# An antibody Fv against the sulfurtransferase subunit TusC

The target was TusC, a sulfurtransferase complex subunit from Motilimonas: MKLAILNTQAPHGNANARESLDAVLALSAFTEQLTVLFSGDGVYQLQPNQQPQAIMQRHIEPMFKLLDLYDVESVFVSLEDCQQRHLDPTQLAIPVTALSASDFNQVLQQQQYLIKF

The starting Fv had these heavy and light chains: VH: DVQLQESGPSLVKPSQTLSLTCSVTGDDITYDLWSWIRKFPGNRLEYMGFVYGPGATKYNPSLKSRISITRDTSKNQYYLDLNSVTTEDTATYYCANDALDYWGQGTLVTVSA VL: DIVLTQSPATLSVTPGNSVSLSCRASQSVYVQLHWYQQKSHESPRLLIKYINSLESGIPSRFSGSGSGTDFTLSINSVETEDFGMYFCQQGKGSLDTFGGGTKLEIK

Predicted complex (target, then binder):
Amino acid sequence: MKLAILNTQAPHGNANARESLDAVLALSAFTEQLTVLFSGDGVYQLQPNQQPQAIMQRHIEPMFKLLDLYDVESVFVSLEDCQQRHLDPTQLAIPVTALSASDFNQVLQQQQYLIKF
Amino acid sequence: DVQLQESGPSLVKPSQTLSLTCSVTGDDITYDLWSWIRKFPGNRLEYMGFVYGPGATKYNPSLKSRISITRDTSKNQYYLDLNSVTTEDTATYYCANDALDYWGQGTLVTVSA
Amino acid sequence: DIVLTQSPATLSVTPGNSVSLSCRASQSVYVQLHWYQQKSHESPRLLIKYINSLESGIPSRFSGSGSGTDFTLSINSVETEDFGMYFCQQGKGSLDTFGGGTKLEIK
């Protein structure tokens, strides 16, 4: 069963990162075909120097360790959205594969279920 | 701000189980990874393992047959049990959050007959 | 397991001089390389995260650089408060590891 989690929102003083992390945990227990994607303002969640006090968000490190713990290897980011925001995909907090707009859409089209945050 | 504090015995006899508590204030342990680290005489640091608040764990392979990390989310505490200790387990034990930017004060545990 | 090798083990410096501390990883740690200071009887203190991002409240005389497997902590114009132990730490994968440490001491 191919499942995707798509993160589209910037980190805020709310529980967005916790909700996405809870979804990773819940879905990784039931499928080996989990894909995690970041696009739009969601690419800001991957910045290595998030200031938790200023944005009231937790660090991205728990997500990366959970992805590793559950052997989730399909972690993608929109290259175009990174470039528009002056983010270098090779300098983000976790290893991700930067995809072109066409490859990103193709990965989404392969999914049976999509959860968007 | 997040604060962590270790508690437990300062002296443990060989072959016994070392049991420590980390009390966390200023954060809910349910949503994050929580770590134990120890510092040996001679200043070597060893990452021991973590518990994810819902219960998943990962342990240092050198300790995996002896270590257990658990939590009680209702008390906002997590715990270290290290079985069958020897004098080589004498160290200062720290609890810390996942990012290792918040650490407890450390507690020296001596293993001696 | 990712092994972090720090050098030198001890570095003696006169206050006012600059120093560089090395950390080498046995395999790439990506950007997940962090630096800690530990003074006697204190808990480790995070100085720099993600290779070069200075933590809030840390003096600007501290800086980090490097990539992949080779990393450096630099201290410009060492002050007497800077003496102590320095550790690198990697956060790649689910199991963190620490370097063996560098002791910075007064010459």

The site comprised a helical surface, including target R18, L25 and residues between E61 and L69, bordered by loops around P48 and from P89 to P95. Numbering is sequential along each chain; binder residues are marked heavy or light, and all others belong to the target. All structures and effects on binding were computed rather than measured. Each trial modified the best design so far, called the reference.

## The central helix and neighbouring loops

Trial 1 combined heavy L33M and heavy D98A. Both original residues lay against P62 and K65, the aspartate forming a salt bridge with K65. In silico, affinity improved over the starting design, and the variant became the reference. Methionine kept the leucine's contacts, alanine only grazed the helix, and heavy K58 gained a salt bridge with D68. The lost bridge to K65 was evidently dispensable here, although neither swap can be credited separately.

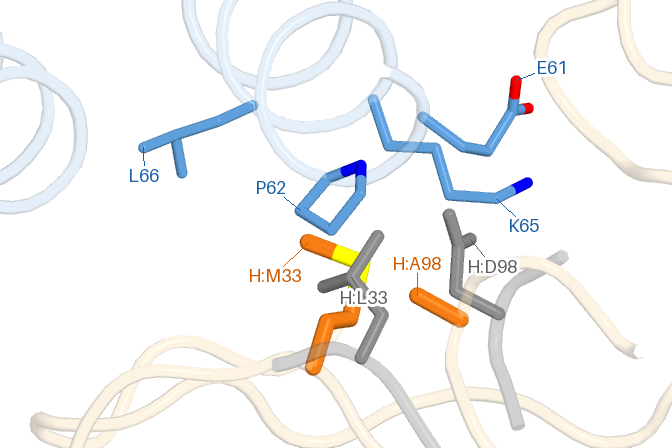
Heavy L33M and heavy D98A beside target E61, P62, K65 and L66, with old side chains gray, new ones orange and target residues blue. The close-ups each come from a single predicted structure, whose polar contacts are dashed; the description keeps to bonds found in a majority of the models.

Trial 2 paired light Y50S with light K92V. The CDR-L2 tyrosine had rested on P48 and A93, while the lysine only brushed F64. The pair was predicted to reduce affinity sharply. Serine hydrogen-bonded to N49, and valine made no lasting contact. A small polar group probably could not replace a ring spanning two target loops, though the valine may have contributed.

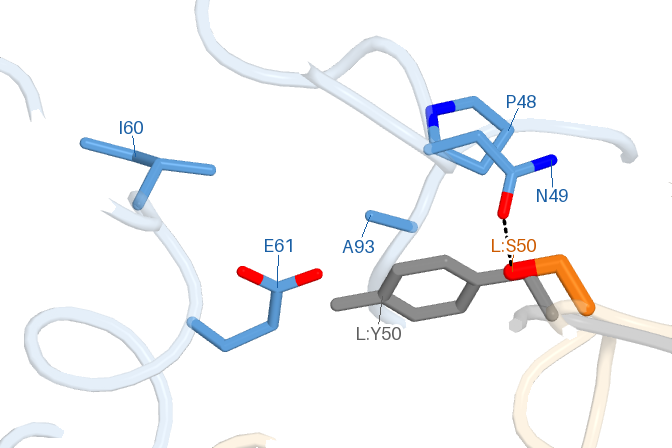
Light Y50S near target P48, N49, E61 and A93.

Trial 3 introduced heavy Y52F and light S56R. The CDR-H2 tyrosine had packed against L21, L25 and L66 and hydrogen-bonded to D22; the serine lay at the margin, near Q51. Modelled binding deteriorated. Phenylalanine retained all three leucine contacts, and arginine reached P52. Loss of the hydroxyl's bond to D22 was a plausible, though not isolated, cause.

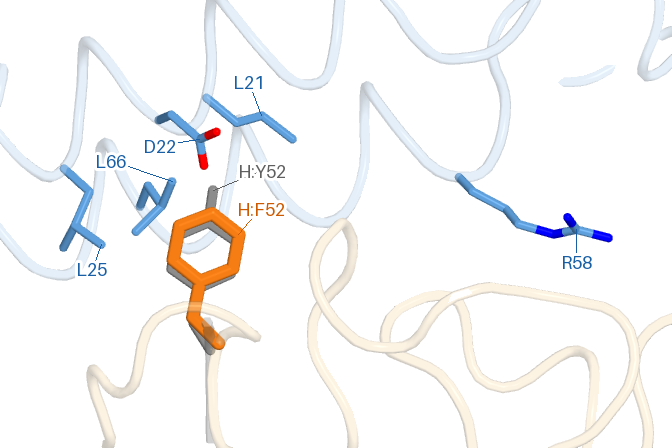
Heavy Y52F among target L21, D22, L25 and L66.

Trial 4 made the swaps light S53G, at a contact with N49, and light S94K, at a faint contact with D68. Computed affinity was on par with the reference, which was retained. Glycine largely withdrew from N49, while lysine formed a salt bridge with D71. Either both changes mattered little or their effects cancelled.

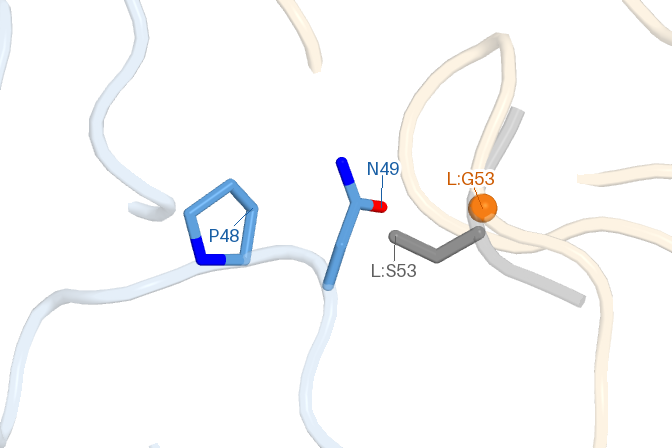
Light S53G beside target P48 and N49.

Trial 5 joined heavy M33I to light D96G. The methionine had covered P62 and K65; the CDR-L3 aspartate had bridged to K65 while sitting near the like-charged E61. These swaps were predicted to weaken binding. Isoleucine kept the packing and added L66, whereas glycine lost steady contact. Removing the salt bridge therefore seemed the likelier cause.

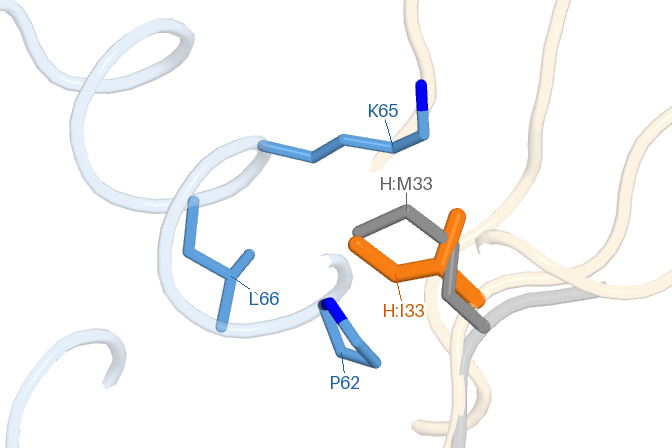
Heavy M33I against target P62, K65 and L66.

## The arginine-bearing edge and the light-chain contacts

Trial 6 tested heavy Y31D alone. This CDR-H1 tyrosine had leaned on R18, with its backbone hydrogen-bonded to R58. Predicted binding remained comparable, and the reference stood. Aspartate formed a salt bridge with R18, apparently an even exchange for the tyrosine's contacts.

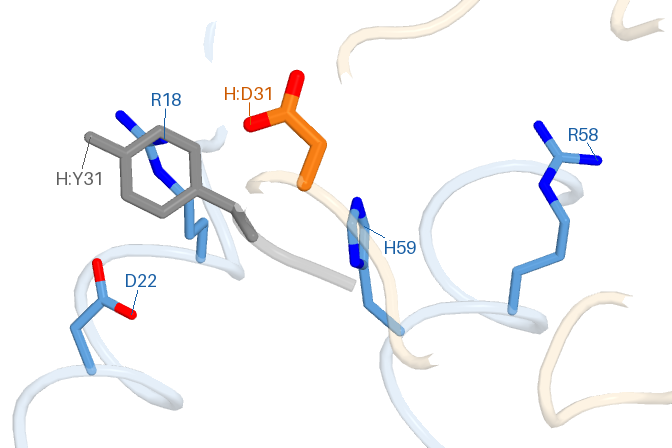
Heavy Y31D near target R18, D22, R58 and H59.

Trial 7 combined light L54F, at a slight contact with Q51, and light D96W, at the salt bridge to K65. In silico, affinity fell far below the reference. The complex could not be modelled reliably, so new contacts were unknown. Tryptophan would both remove the charge and add considerable bulk, but the phenylalanine could not be excluded as a cause.

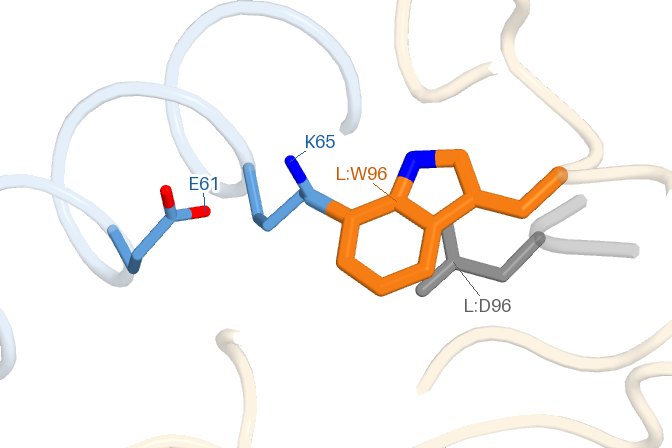
Light D96W with target E61 and K65.

Trial 8 paired heavy A98S, on the fringe of the central helix, with light Y30R. The CDR-L1 tyrosine had hydrogen-bonded to the backbone of T90 and L92 and packed against T90, I94 and P95. The pair was predicted to preserve affinity and was not adopted. Serine touched K65, and arginine kept both backbone bonds and the P95 contact. A long hydrogen-bond donor thus appeared able to stand in for the ring.

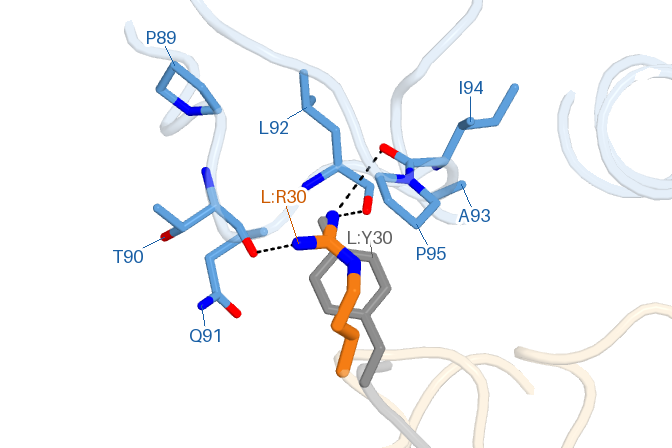
Light Y30R along the target loop from P89 to P95.

Trial 9 introduced heavy M33E, over P62 and K65, and light Y30F, against the same T90–P95 loop. Modelled binding deteriorated severely, and no dependable arrangement of the complex emerged. Glutamate would place a charge where only hydrophobic residues had been tried, and phenylalanine cannot donate a side-chain hydrogen bond. Either could have been responsible.

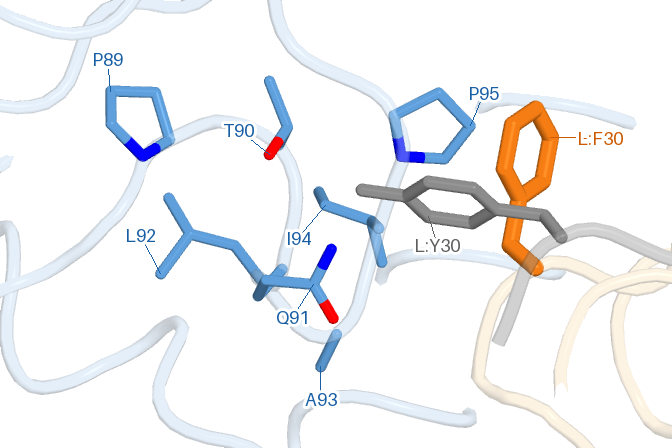
Light Y30F beside target T90, L92, I94 and P95.

Trial 10 changed only heavy D32, which lightly touched R58 and P62, to give heavy D32H. Computed affinity declined steeply, and the binder's placement became uncertain. Such sparse contacts did not explain so large an effect; the aspartate may have complemented the nearby arginine or supported the shape of CDR-H1.

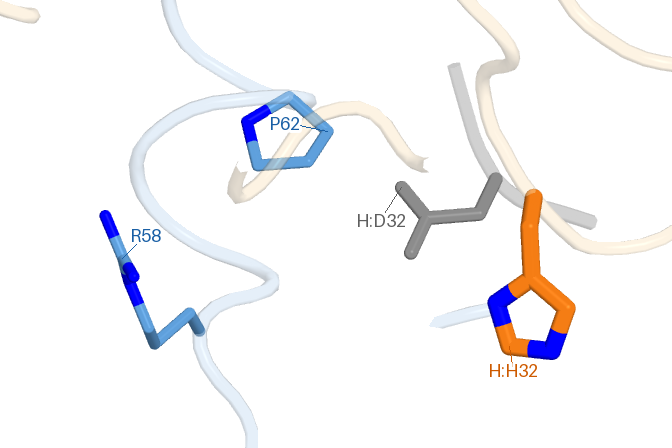
Heavy D32H near target R58 and P62.

Trial 11 tested heavy Y31R, again replacing the tyrosine that contacted R18 and R58. The swap was predicted to leave affinity about unchanged and was not kept. Arginine packed against N14 instead. Since aromatic, acidic and basic residues fared alike, this position seemed permissive.

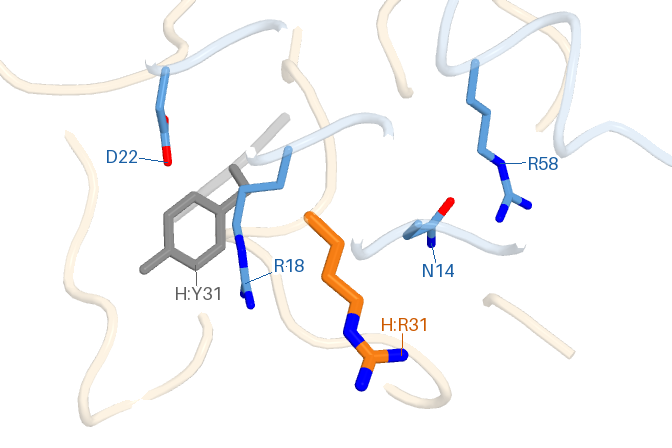
Heavy Y31R among target N14, R18, D22 and R58.

Trial 12 combined light E55T, at a position without stable target contact, and light D96Q, at the bridge to K65. Predicted binding worsened greatly, with no trustworthy model of the complex. Glutamine is polar but uncharged. Every replacement of light D96 had now accompanied a decline, suggesting that its charge mattered, although each came with a second swap.

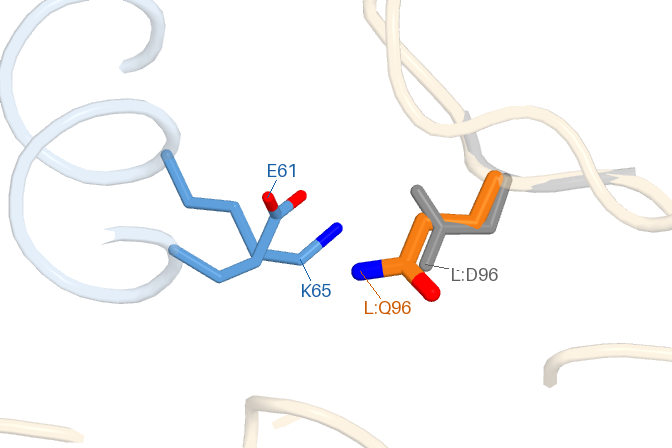
Light D96Q near target E61 and K65, with the variant laid onto the reference's pose.

## Around E61 and the rim of the site

Trial 13 paired heavy A98N, at the edge of E61, P62 and K65, with light K49I, at a framework lysine hydrogen-bonded to the Q50 backbone. In silico, affinity declined relative to the reference. Asparagine contacted P62, isoleucine contacted P52, and light Q32 lost its packing on F64. The Q50 bond had also vanished without penalty in the heavy Y31 variants, so its loss alone was an unlikely explanation.

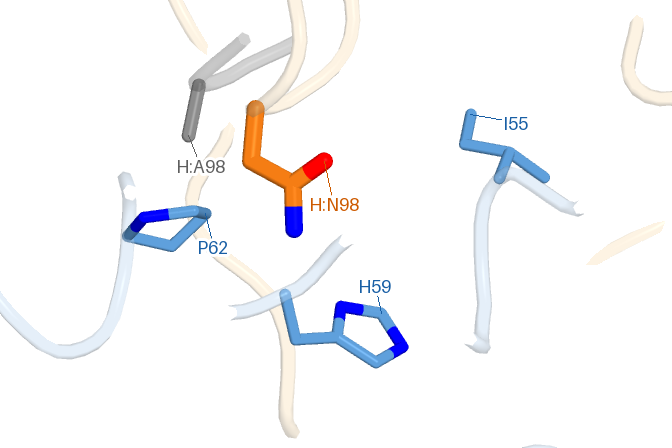
Heavy A98N near target I55, H59 and P62.

Trial 14 introduced light S53A, beside N49, and light G91R, where the glycine had only skimmed E61 and F64. The pair was predicted to reduce affinity. Alanine retained the N49 contact and arginine formed a salt bridge with E61, but the heavy Y52 bond to D22 and the heavy K58 bridge to D68 disappeared. Fitting a large side chain into CDR-L3 may have displaced the binder.

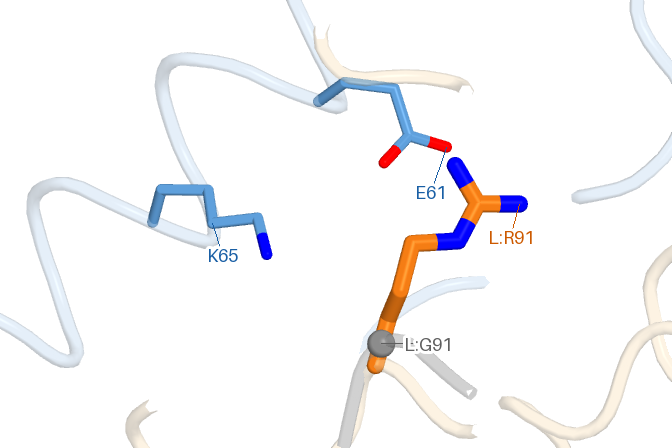
Light G91R with target E61 and K65.

Trial 15 combined heavy D27N, at a salt bridge with R18, and heavy Y52F, at the leucine patch and D22. Modelled binding deteriorated markedly. Asparagine made no steady contact, while phenylalanine lost both the D22 bond and the L21 packing. This second decline involving heavy Y52F strengthened the case for the hydroxyl, and the missing charge may have deepened the loss.

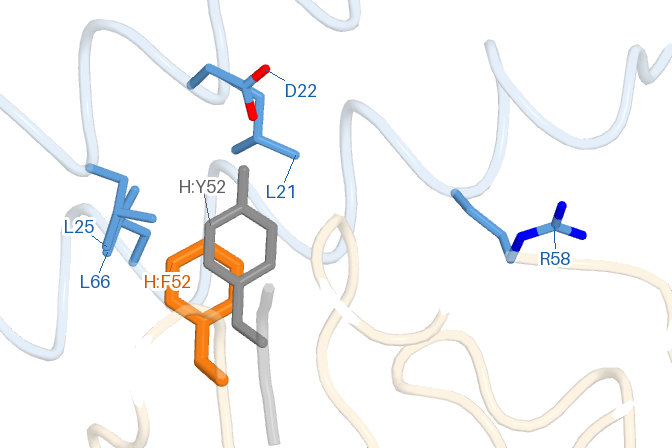
Heavy Y52F beside target L21, D22, L25 and L66.

Trial 16 brought together heavy Y31D, at the contact with R18 and R58, and light E55T, where the glutamate had no regular partner. Computed affinity improved, and this variant became the reference. Heavy D31 bridged to R18, heavy T30 gained a hydrogen bond to R18, and heavy D32 gained a salt bridge with R58. Because heavy Y31D alone had been neutral, the gain appeared to require light E55T, although the threonine's faint contacts with Q50 and P52 did not explain it. The result also pointed to light D96Q as the main liability in trial 12.

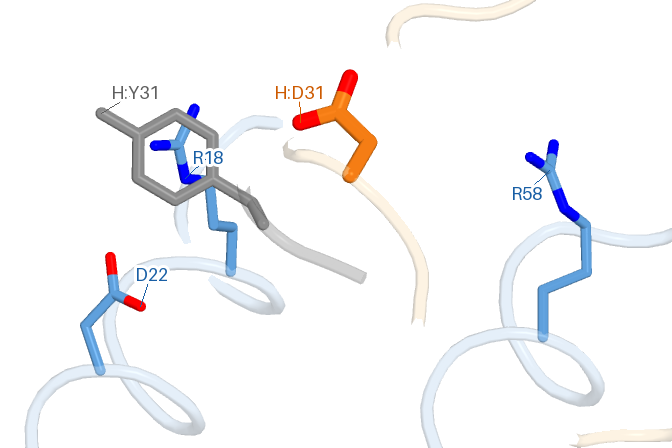
Heavy Y31D with target R18, D22 and R58.

Trial 17 made the swaps heavy D101P, at a CDR-H3 position without persistent target contact, and light S53P, which lay loosely beside P48 and N49. They were predicted to reduce affinity greatly. The heavy-chain proline grazed Q53 and the light-chain proline met Q50, while the heavy T30 bond to R18 and the heavy G55 bond to Y70 were lost. Proline restricts the backbone and may have distorted either loop.

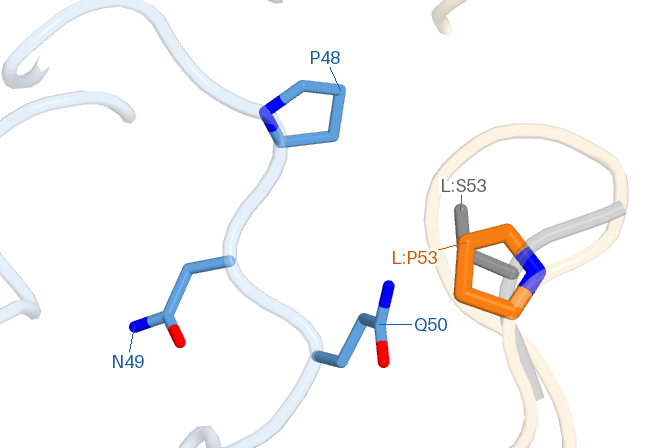
Light S53P near target P48, N49 and Q50.

Trial 18 tested light Q32R alone. The CDR-L1 glutamine had packed against F64 and hydrogen-bonded to the A93 backbone. Predicted binding improved, and the swap was kept. Arginine preserved both interactions and added a salt bridge with E61, while light K92 gained contact with P95. Unlike light G91R, it reached E61 from a position already holding a long side chain, which probably spared the surrounding contacts.

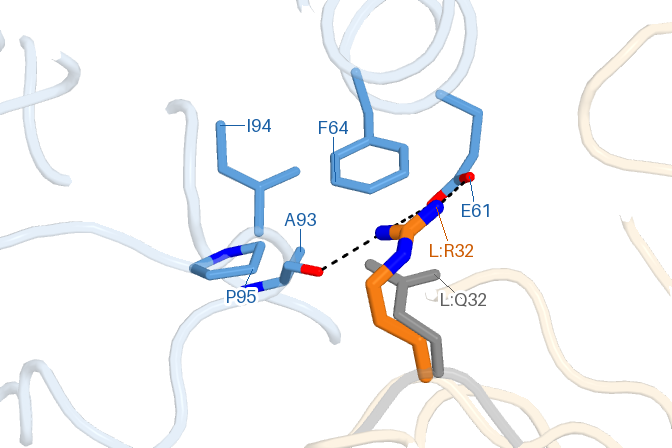
Light Q32R among target E61, F64, A93, I94 and P95.

## What the predictions favor

The best design carried heavy Y31D, L33M and D98A with light Q32R and E55T. Its interface was modelled with confidence, and its predicted affinity far exceeded that of the starting Fv.

Its sequences were: VH: DVQLQESGPSLVKPSQTLSLTCSVTGDDITDDMWSWIRKFPGNRLEYMGFVYGPGATKYNPSLKSRISITRDTSKNQYYLDLNSVTTEDTATYYCANAALDYWGQGTLVTVSA VL: DIVLTQSPATLSVTPGNSVSLSCRASQSVYVRLHWYQQKSHESPRLLIKYINSLTSGIPSRFSGSGSGTDFTLSINSVETEDFGMYFCQQGKGSLDTFGGGTKLEIK

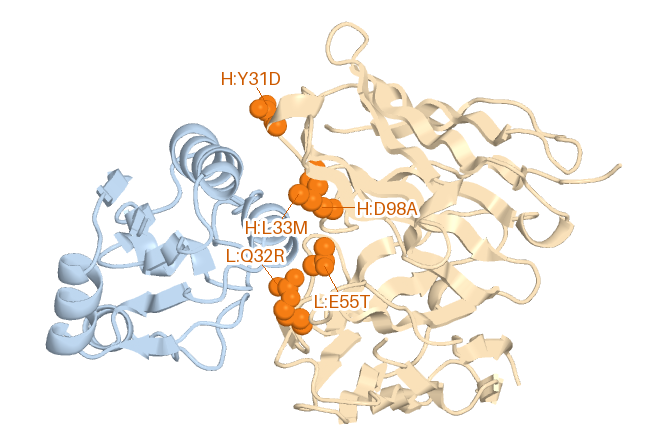
The whole final complex, with the target pale blue, the binder pale orange and side chains differing from the start as orange spheres.

The predictions favored matching the target's charges: arginine at light 32 for E61, aspartate at light 96 for K65, and aspartates at heavy 27 and 32 for the edge bearing R18 and R58. Heavy 31 was more tolerant, with aspartate suiting the final design alongside threonine at light 55.

They also favored tyrosine at heavy 52, covering L21, L25 and L66 while bonding to D22, and at light 50, spanning P48 and A93. The T90–P95 loop suited a long hydrogen-bond donor at light 30, either tyrosine or arginine. Over P62 and K65, the preferred combination was hydrophobic methionine at heavy 33 and a small residue at heavy 98.

Histidine at heavy 32 was the clearest change to avoid. Paired swaps also argued against removing the charge at light 96 or the hydroxyl at heavy 52, placing a charge at heavy 33, adding bulk at light 91, and introducing proline at heavy 101 or light 53. A new salt bridge was most promising when it left the existing contacts intact.